# Mutations in a minibinder against a universal stress protein

The target was a universal stress protein from the PVC group: MTESSLRVGHYRRILFCTDFSDNARFAFDFAIDAAIRNVGCTLTLLHVIPEPDAQFWKGYIYEVGDMDAKARADIDRAIDADYRPRVPAGVTFEVEMRIGDAARMILDFAEQDGTGLIVVGRQGRGAITQWLLGNVTGKVVRKATCPVLVVPRAFKEKQPAQAAESPASAS

The starting minibinder had 76 residues: SNIVEEWVYDTYTGEVEKELVDLDEVEEGEGLYLYWSFKGRRLLFIILPDGRIVVIDPSDDMTAEETREALARFFQ

The two are predicted to dock like this:
Amino acid sequence: MTESSLRVGHYRRILFCTDFSDNARFAFDFAIDAAIRNVGCTLTLLHVIPEPDAQFWKGYIYEVGDMDAKARADIDRAIDADYRPRVPAGVTFEVEMRIGDAARMILDFAEQDGTGLIVVGRQGRGAITQWLLGNVTGKVVRKATCPVLVVPRAFKEKQPAQAAESPASAS
Amino acid sequence: SNIVEEWVYDTYTGEVEKELVDLDEVEEGEGLYLYWSFKGRRLLFIILPDGRIVVIDPSDDMTAEETREALARFFQ
Repeated sequence: MTESSLRVGHYRRILFCTDFSDNARFAFDFAIDAAIRNVGCTLTLLHVIPEPDAQFWKGYIYEVGDMDAKARADIDRAIDADYRPRVPAGVTFEVEMRIGDAARMILDFAEQDGTGLIVVGRQGRGAITQWLLGNVTGKVVRKATCPVLVVPRAFKEKQPAQAAESPASAS
Repeated sequence: SNIVEEWVYDTYTGEVEKELVDLDEVEEGEGLYLYWSFKGRRLLFIILPDGRIVVIDPSDDMTAEETREALARFFQ
């Protein structure tokens, strides 16, 4: 209880992974909510460039360093347009980019960074009992050593029923 | 439909009881999915908008007490 309750609901480092899809944009709301509930945590947004695209980037990066500063700046600007404005002032927000196999890069970053919670969007429907969520998400949930929150796209579209059964809402 | 019996935690009463759950309805987006490993078990907590938490344990051998312990790890 004491050690566990001191850790339950308190994540110092939350990792959100995006592929810039609409599903990822929706899931980010839940990463922000988790960060707000954990005052003082760092929320990191990670984008992984797949290995085939990475061979193109490695040639380009070799000319200008480990990672092309212009390409990173362009990605950072896209994040500043779509993600950063949604982050409240009290949340420390960091942006990271990796090149490689998405699931491996996510798992390696989470381990190296001391991630306490990974947040990802679900890319489609899968059997809950078989834990199939797509190639990358499935590998992450099977191998992560910290909790993984998977956000389904349809969740917000079904919320209106919950107030009708509250025993505390005497009105 | 895929109706199965699963442990359900009711956040208003604090009770953990086996209930019949329609997994197809849940998969259509009624819950947040929290995947983790607890004491060698790979668990899925489905957090429903109505304040219930469905606990899916593929081994299907957890007691109510073990289920409460898993919930307390995250929600206390």

The site centred on a target strand running from Val148 to Val151. The binder's third strand lay alongside it, with binder Tyr33 and Tyr35 making backbone hydrogen bonds to target Val150 and Val148. Around this pairing, the target offered one hydrophobic patch at Ile128, Trp131, Leu133 and Val141, and another at Phe30, Val151 and Phe155.

All structures and binding effects described here were computed, and none was measured. Each candidate was made by mutating the parent sequence, meaning the best binder up to that point, and was compared with it.

## 1. Arg42 to Ile

Mutating Arg42 to Ile weakened predicted binding. From the binder's fourth strand, the arginine had lain against target Arg142 and hydrogen-bonded to the backbone of target Val141 and Arg142. The candidate had no reliable modelled pose, plausibly because the short isoleucine side chain cannot donate such bonds. Arg42 was kept.

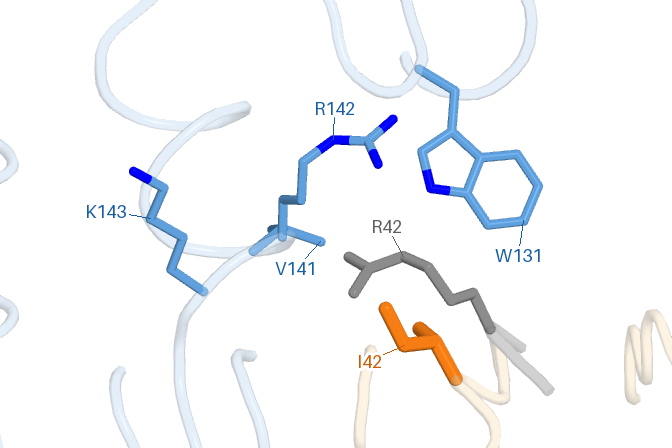
Arg42 to Ile, with the old side chain in gray, the new one in orange, and target Trp131, Val141, Arg142 and Lys143 in blue. Here and below, any dashes link polar atoms that lie close in one sampled model; some don't hold up in repeat predictions, and the text doesn't count them.

## 2. Leu44 to Tyr

Leu44 to Tyr was predicted to be strongly deleterious. Also on the fourth strand, the leucine had nestled against target Ile128 and Trp131, and the candidate could not be placed with confidence. A larger, rigid ring with a polar tip may fit this hydrophobic spot poorly. The parent sequence was unchanged.

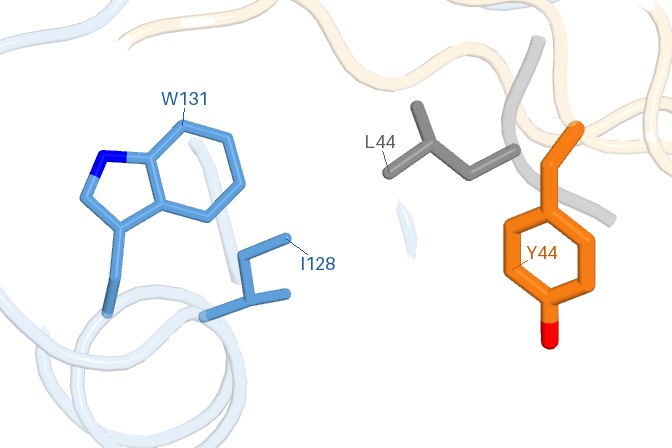
Leu44 to Tyr beside target Ile128 and Trp131.

## 3. Arg73 to Ala

With Arg73 to Ala, predicted binding stayed about the same. Neither residue made a lasting target contact from this position in the binder's second helix, which probably explains the tolerance. Binder Leu23 picked up a contact with target Thr129 without evident benefit, and the mutation was not carried forward.

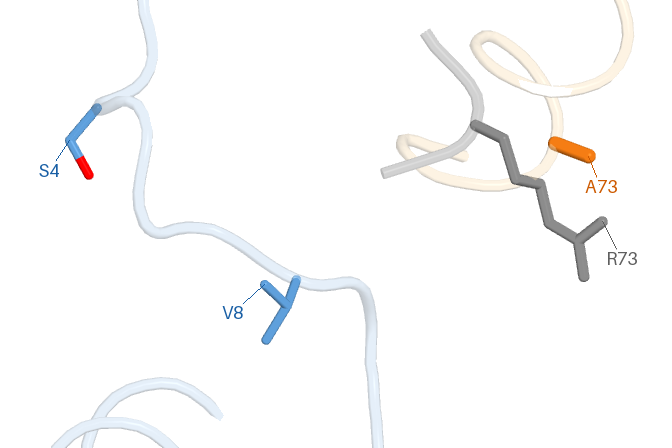
Arg73 to Ala, shown with target Ser4 and Val8.

## 4. Leu34 to Gly and Asp50 to Pro

Together, Leu34 to Gly and Asp50 to Pro made predicted binding much weaker. Leu34, on the binder's third strand, had rested on target Leu149, while Asp50 sat in a loop with no stable target contact. No dependable pose emerged. Glycine would remove the side-chain packing and could loosen the strand, although the proline may also have disturbed the fold. Both were dropped.

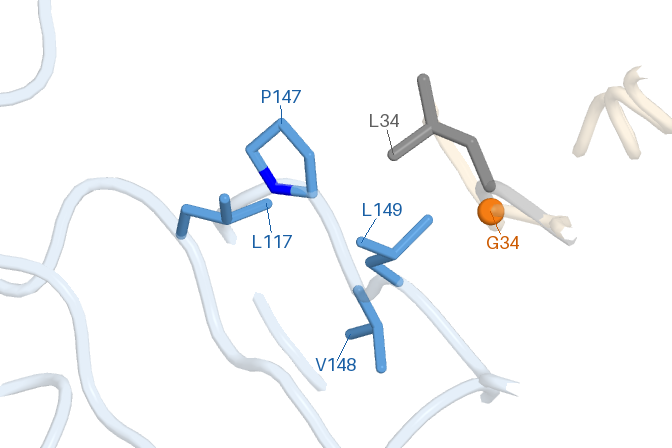
Leu34 to Gly, laid onto the parent's pose, with target Leu117, Pro147, Val148 and Leu149.

## 5. Leu34 to Pro and Tyr35 to Phe

The combination of Leu34 to Pro and Tyr35 to Phe was predicted to be highly deleterious, and it left the binding mode uncertain. In the parent, Leu34 touched target Leu149, and Tyr35 covered target Leu133, Val141 and Val150. Phenylalanine removes only a hydroxyl, whereas proline could distort the backbone between the residues that pair with the target strand. Proline was thus the likelier cause, but neither mutation was tested alone, and neither was kept.

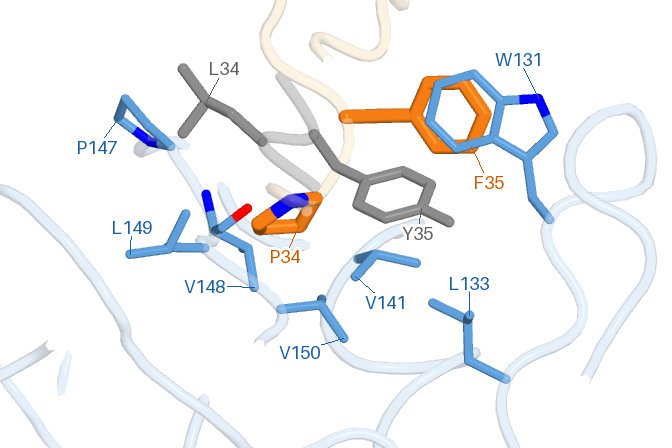
Leu34 to Pro and Tyr35 to Phe, laid onto the parent's pose, with target Trp131, Leu133, Val141 and Pro147 to Val150.

## 6. Arg42 to Met

Predicted binding was weaker with Arg42 to Met, and the candidate found no convincing position on the target. Methionine is long and flexible like arginine, but its side chain cannot donate hydrogen bonds to the backbone of target Val141 and Arg142. Taken with the isoleucine result, this suggested that arginine's polar head mattered beyond its reach. Arg42 stayed.

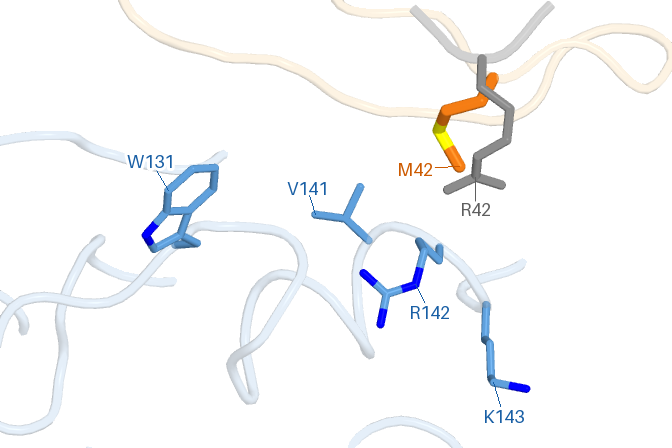
Arg42 to Met near target Trp131, Val141, Arg142 and Lys143.

## 7. Tyr33 to Leu and Ser37 to Pro

Tyr33 to Leu with Ser37 to Pro, both on the third strand, gave stronger predicted binding. Leu33 kept the backbone pairing and packing with target Val150, but gave up the tyrosine's hydrogen bond to target Arg122 and its packing against target Arg122 and Ile128. Binder Val26 also slipped from target Ile128. Pro37, however, settled against target Thr145 and Cys146, where serine had made no consistent contact.

The new packing may have outweighed the losses, though the credit could not be divided between the mutations. This candidate became the parent sequence.

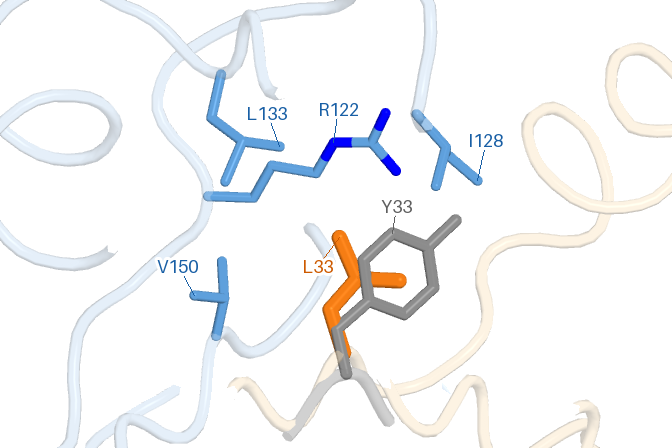
Tyr33 to Leu among target Arg122, Ile128, Leu133 and Val150.

## 8. Glu27 to Trp and Arg42 to Asp

Combining Glu27 to Trp with Arg42 to Asp greatly weakened predicted binding and gave no trustworthy pose. Glu27, in the binder's first helix, had touched target Ala127 and Ile128 and hydrogen-bonded to the latter's backbone. Tryptophan may have been too bulky there, and the short, negative aspartate is ill suited to the target backbone carbonyls that Arg42 presumably engaged. Neither mutation was retained.

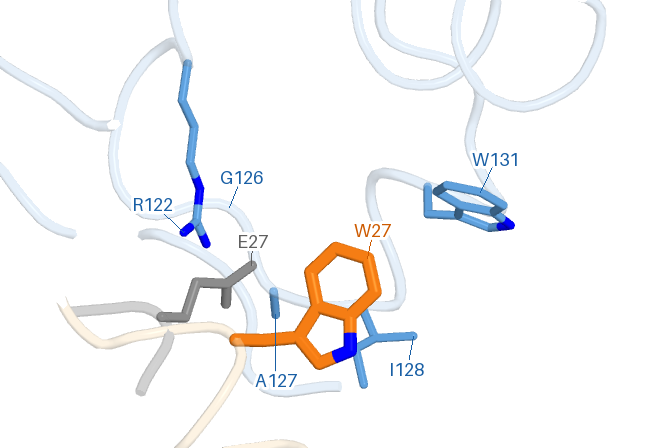
Glu27 to Trp with target Arg122, Gly126, Ala127, Ile128 and Trp131.

## 9. Val26 to Phe and Arg42 to Asp

A candidate carrying Val26 to Phe and Arg42 to Asp was predicted to bind far more weakly, and its placement was unresolved. Val26, in the first helix, had only grazed target Ile128, whereas Arg42 had bonded to the backbone of target Val141 and Arg142. Aspartate, shared with the previous candidate, was the natural suspect, but crowding by phenylalanine could not be excluded. The parent sequence stood.

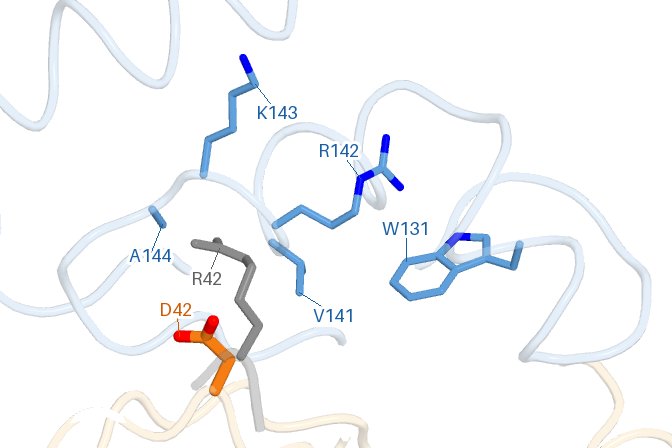
Arg42 to Asp beside target Trp131 and Val141 to Ala144.

## 10. Leu33 to Met

Leu33 to Met was predicted to be deleterious. The backbone bond to target Val150 survived, but the side chain traded its packing on that valine for target Ile128. Binder Glu27 gained a hydrogen bond to the backbone of target Ala127, and binder Pro49 reached target Lys156, while binder Arg42 lost its packing against target Arg142. These mixed changes gave no clear explanation, and leucine was kept.

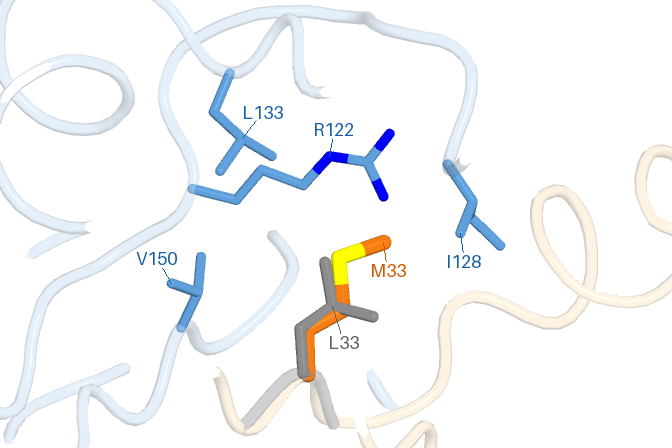
Leu33 to Met with target Arg122, Ile128, Leu133 and Val150.

## 11. Leu32 to Glu

Changing Leu32 to Glu made predicted binding far weaker, and the complex could not be modelled reliably. This third-strand leucine had sat among target Phe30, Val151, Pro152 and Phe155. A carboxylate in that nonpolar patch would probably have to shed water with little in return. The mutation was discarded.

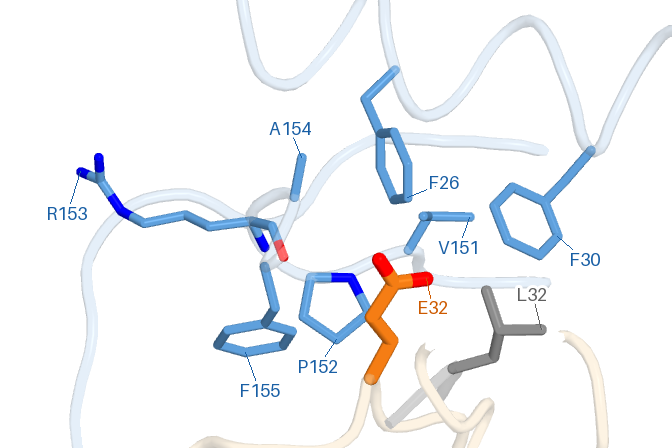
Leu32 to Glu with target Phe26, Phe30 and Val151 to Phe155.

## 12. Gly31 to Pro

Gly31 to Pro was predicted to be beneficial. In the loop before the third strand, glycine had brushed target Pro152 and Phe155, and proline made similarly light contact with target Ile128, Val150 and Pro152. Binder Glu30 gained a salt bridge to target Arg122, while binder Tyr35 lost contact with target Leu133. With so little new packing, proline may have helped by stiffening the approach to the paired strand. It joined the parent sequence.

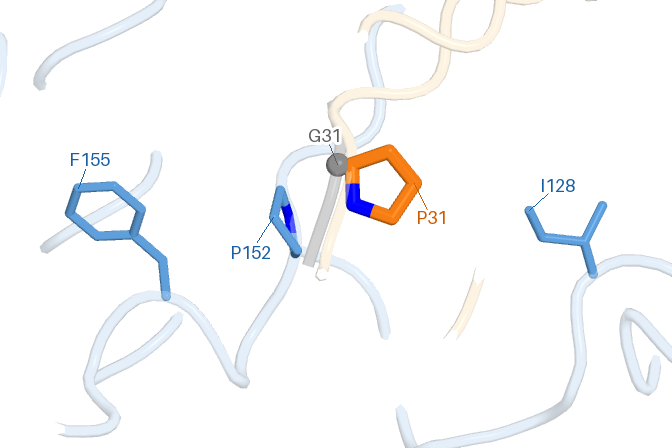
Gly31 to Pro near target Ile128, Pro152 and Phe155.

## 13. Trp36 to Ala

Predicted binding became much stronger with Trp36 to Ala. Both residues contacted target Pro147 from the third strand, so that contact did not require the large ring. Binder Tyr35 regained target Leu133 and binder Phe75 came to rest on target Val8, although the salt bridge between binder Glu30 and target Arg122 was lost. Removing bulk may have let the binder's strand and C-terminal end seat more closely. The mutation was carried forward.

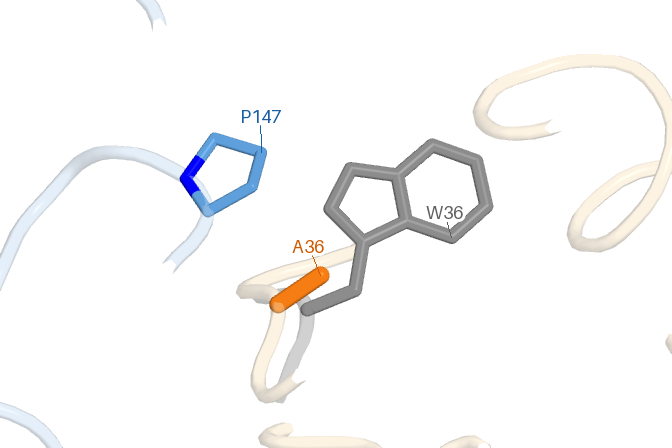
Trp36 to Ala next to target Pro147.

## 14. Leu33 to Phe and Phe75 to Ile

Pairing Leu33 to Phe with Phe75 to Ile was predicted to be severely deleterious. Phe33 preserved the backbone bond to target Val150 and added contact with target Ile128. In the binder's C-terminal loop, Ile75 only skimmed target Arg7, whereas phenylalanine had lain on target Val8. That loss, an awkward fit for the ring at position 33, or both could have been responsible. Neither mutation was adopted.

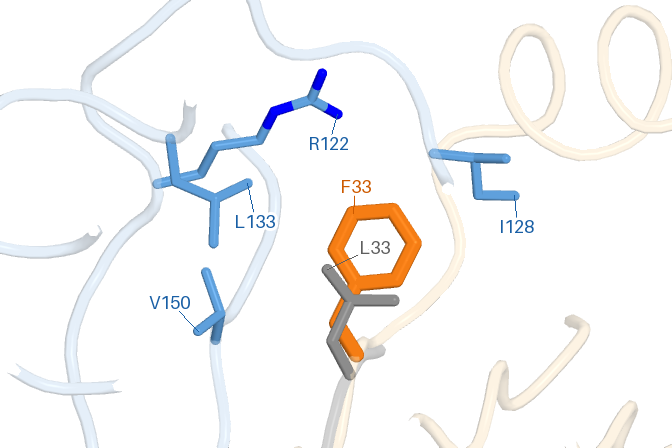
Leu33 to Phe among target Arg122, Ile128, Leu133 and Val150.

## 15. Phe75 to Trp

Phe75 to Trp gave weaker predicted binding. Tryptophan lost the packing on target Val8 and found no stable replacement, and neighbouring binder Phe74 lost its backbone hydrogen bond to target Gly9. The larger ring may have pushed the binder's tail off the target's N-terminal segment. Phe75 remained.

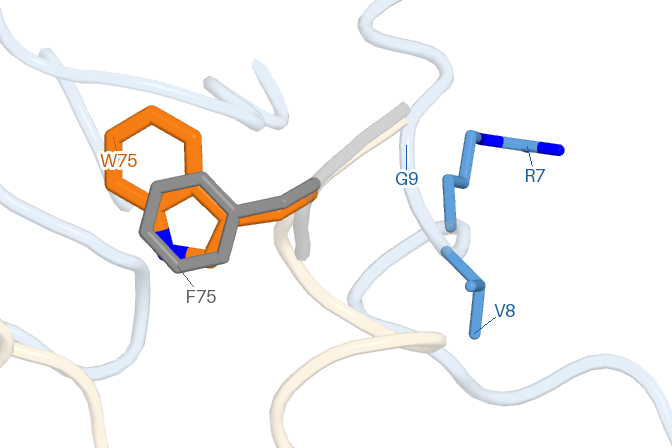
Phe75 to Trp with target Arg7, Val8 and Gly9.

## 16. Glu27 to Leu

The mutation Glu27 to Leu was predicted to be neutral. In this parent, the glutamate formed a salt bridge with target Arg122, lay along target Gly126 to Ile128 and hydrogen-bonded to that isoleucine's backbone. Leucine held none of these contacts, so they did not explain the outcome and may have contributed little net energy. Glu27 was left in place.

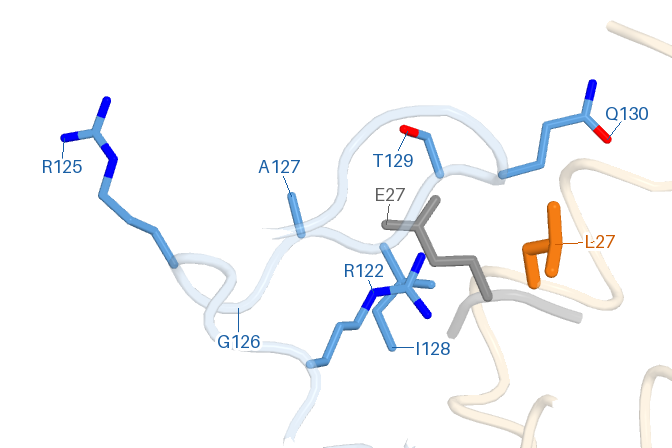
Glu27 to Leu with target Arg122 and Arg125 to Gln130.

## 17. Leu33 to Met

In the parent sequence now containing Pro31 and Ala36, Leu33 to Met left predicted binding essentially unchanged. Methionine kept the backbone bond to target Val150 and added packing against target Arg122, Ile128 and Val150, with no apparent advantage. The same mutation had been predicted to be deleterious in candidate 10, so its effect seemed to depend on the surrounding sequence. Leucine was retained.

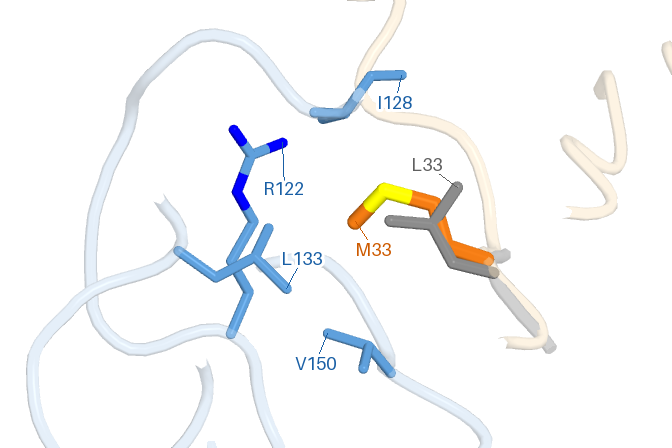
Leu33 to Met beside target Arg122, Ile128, Leu133 and Val150.

## The best design and what the predictions favored

Candidate 13 was the best overall, with far stronger predicted binding than the start and a confidently modelled interface. It carried Gly31 to Pro, Tyr33 to Leu, Trp36 to Ala and Ser37 to Pro.

Its sequence was: SNIVEEWVYDTYTGEVEKELVDLDEVEEGEPLLLYAPFKGRRLLFIILPDGRIVVIDPSDDMTAEETREALARFFQ

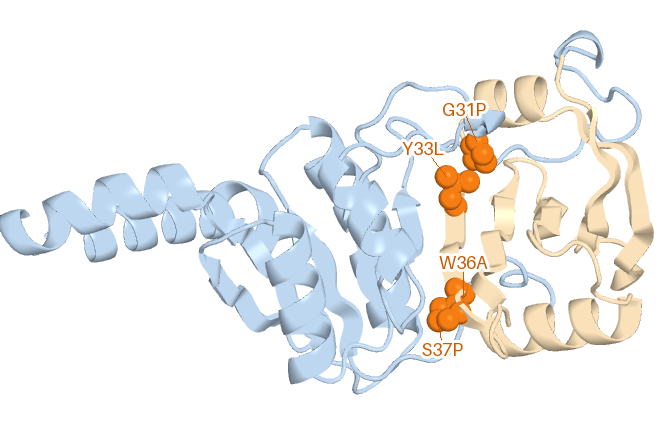
The final complex, with the target in pale blue, the binder in pale orange and the side chains that differ from the start as orange spheres.

The predictions favored a binder strand paired through positions 33 and 35 with target Val150 and Val148, flanked by well-fitted hydrophobic side chains. Binder Leu32 occupied the patch around target Phe30 and Phe155, Leu34 met target Val8 and Leu149, Tyr35 covered target Leu133 and Val141, and Leu44 met target Trp131. They also favored arginine at binder position 42, to bond with the target backbone around Val141, and phenylalanine at 75, against target Val8. Proline at 31 and a small residue at 36 were preferred, as was the combination of Leu33 and Pro37. Binder Glu27 and Arg73 each tolerated a replacement.

The predictions argued against a negative charge at binder position 32, nonpolar substitutes for Arg42, and larger aromatic residues at 44 or 75. Glycine or proline at 34, aspartate at 42 and phenylalanine at 33 also looked unfavorable, although each was seen only alongside another mutation.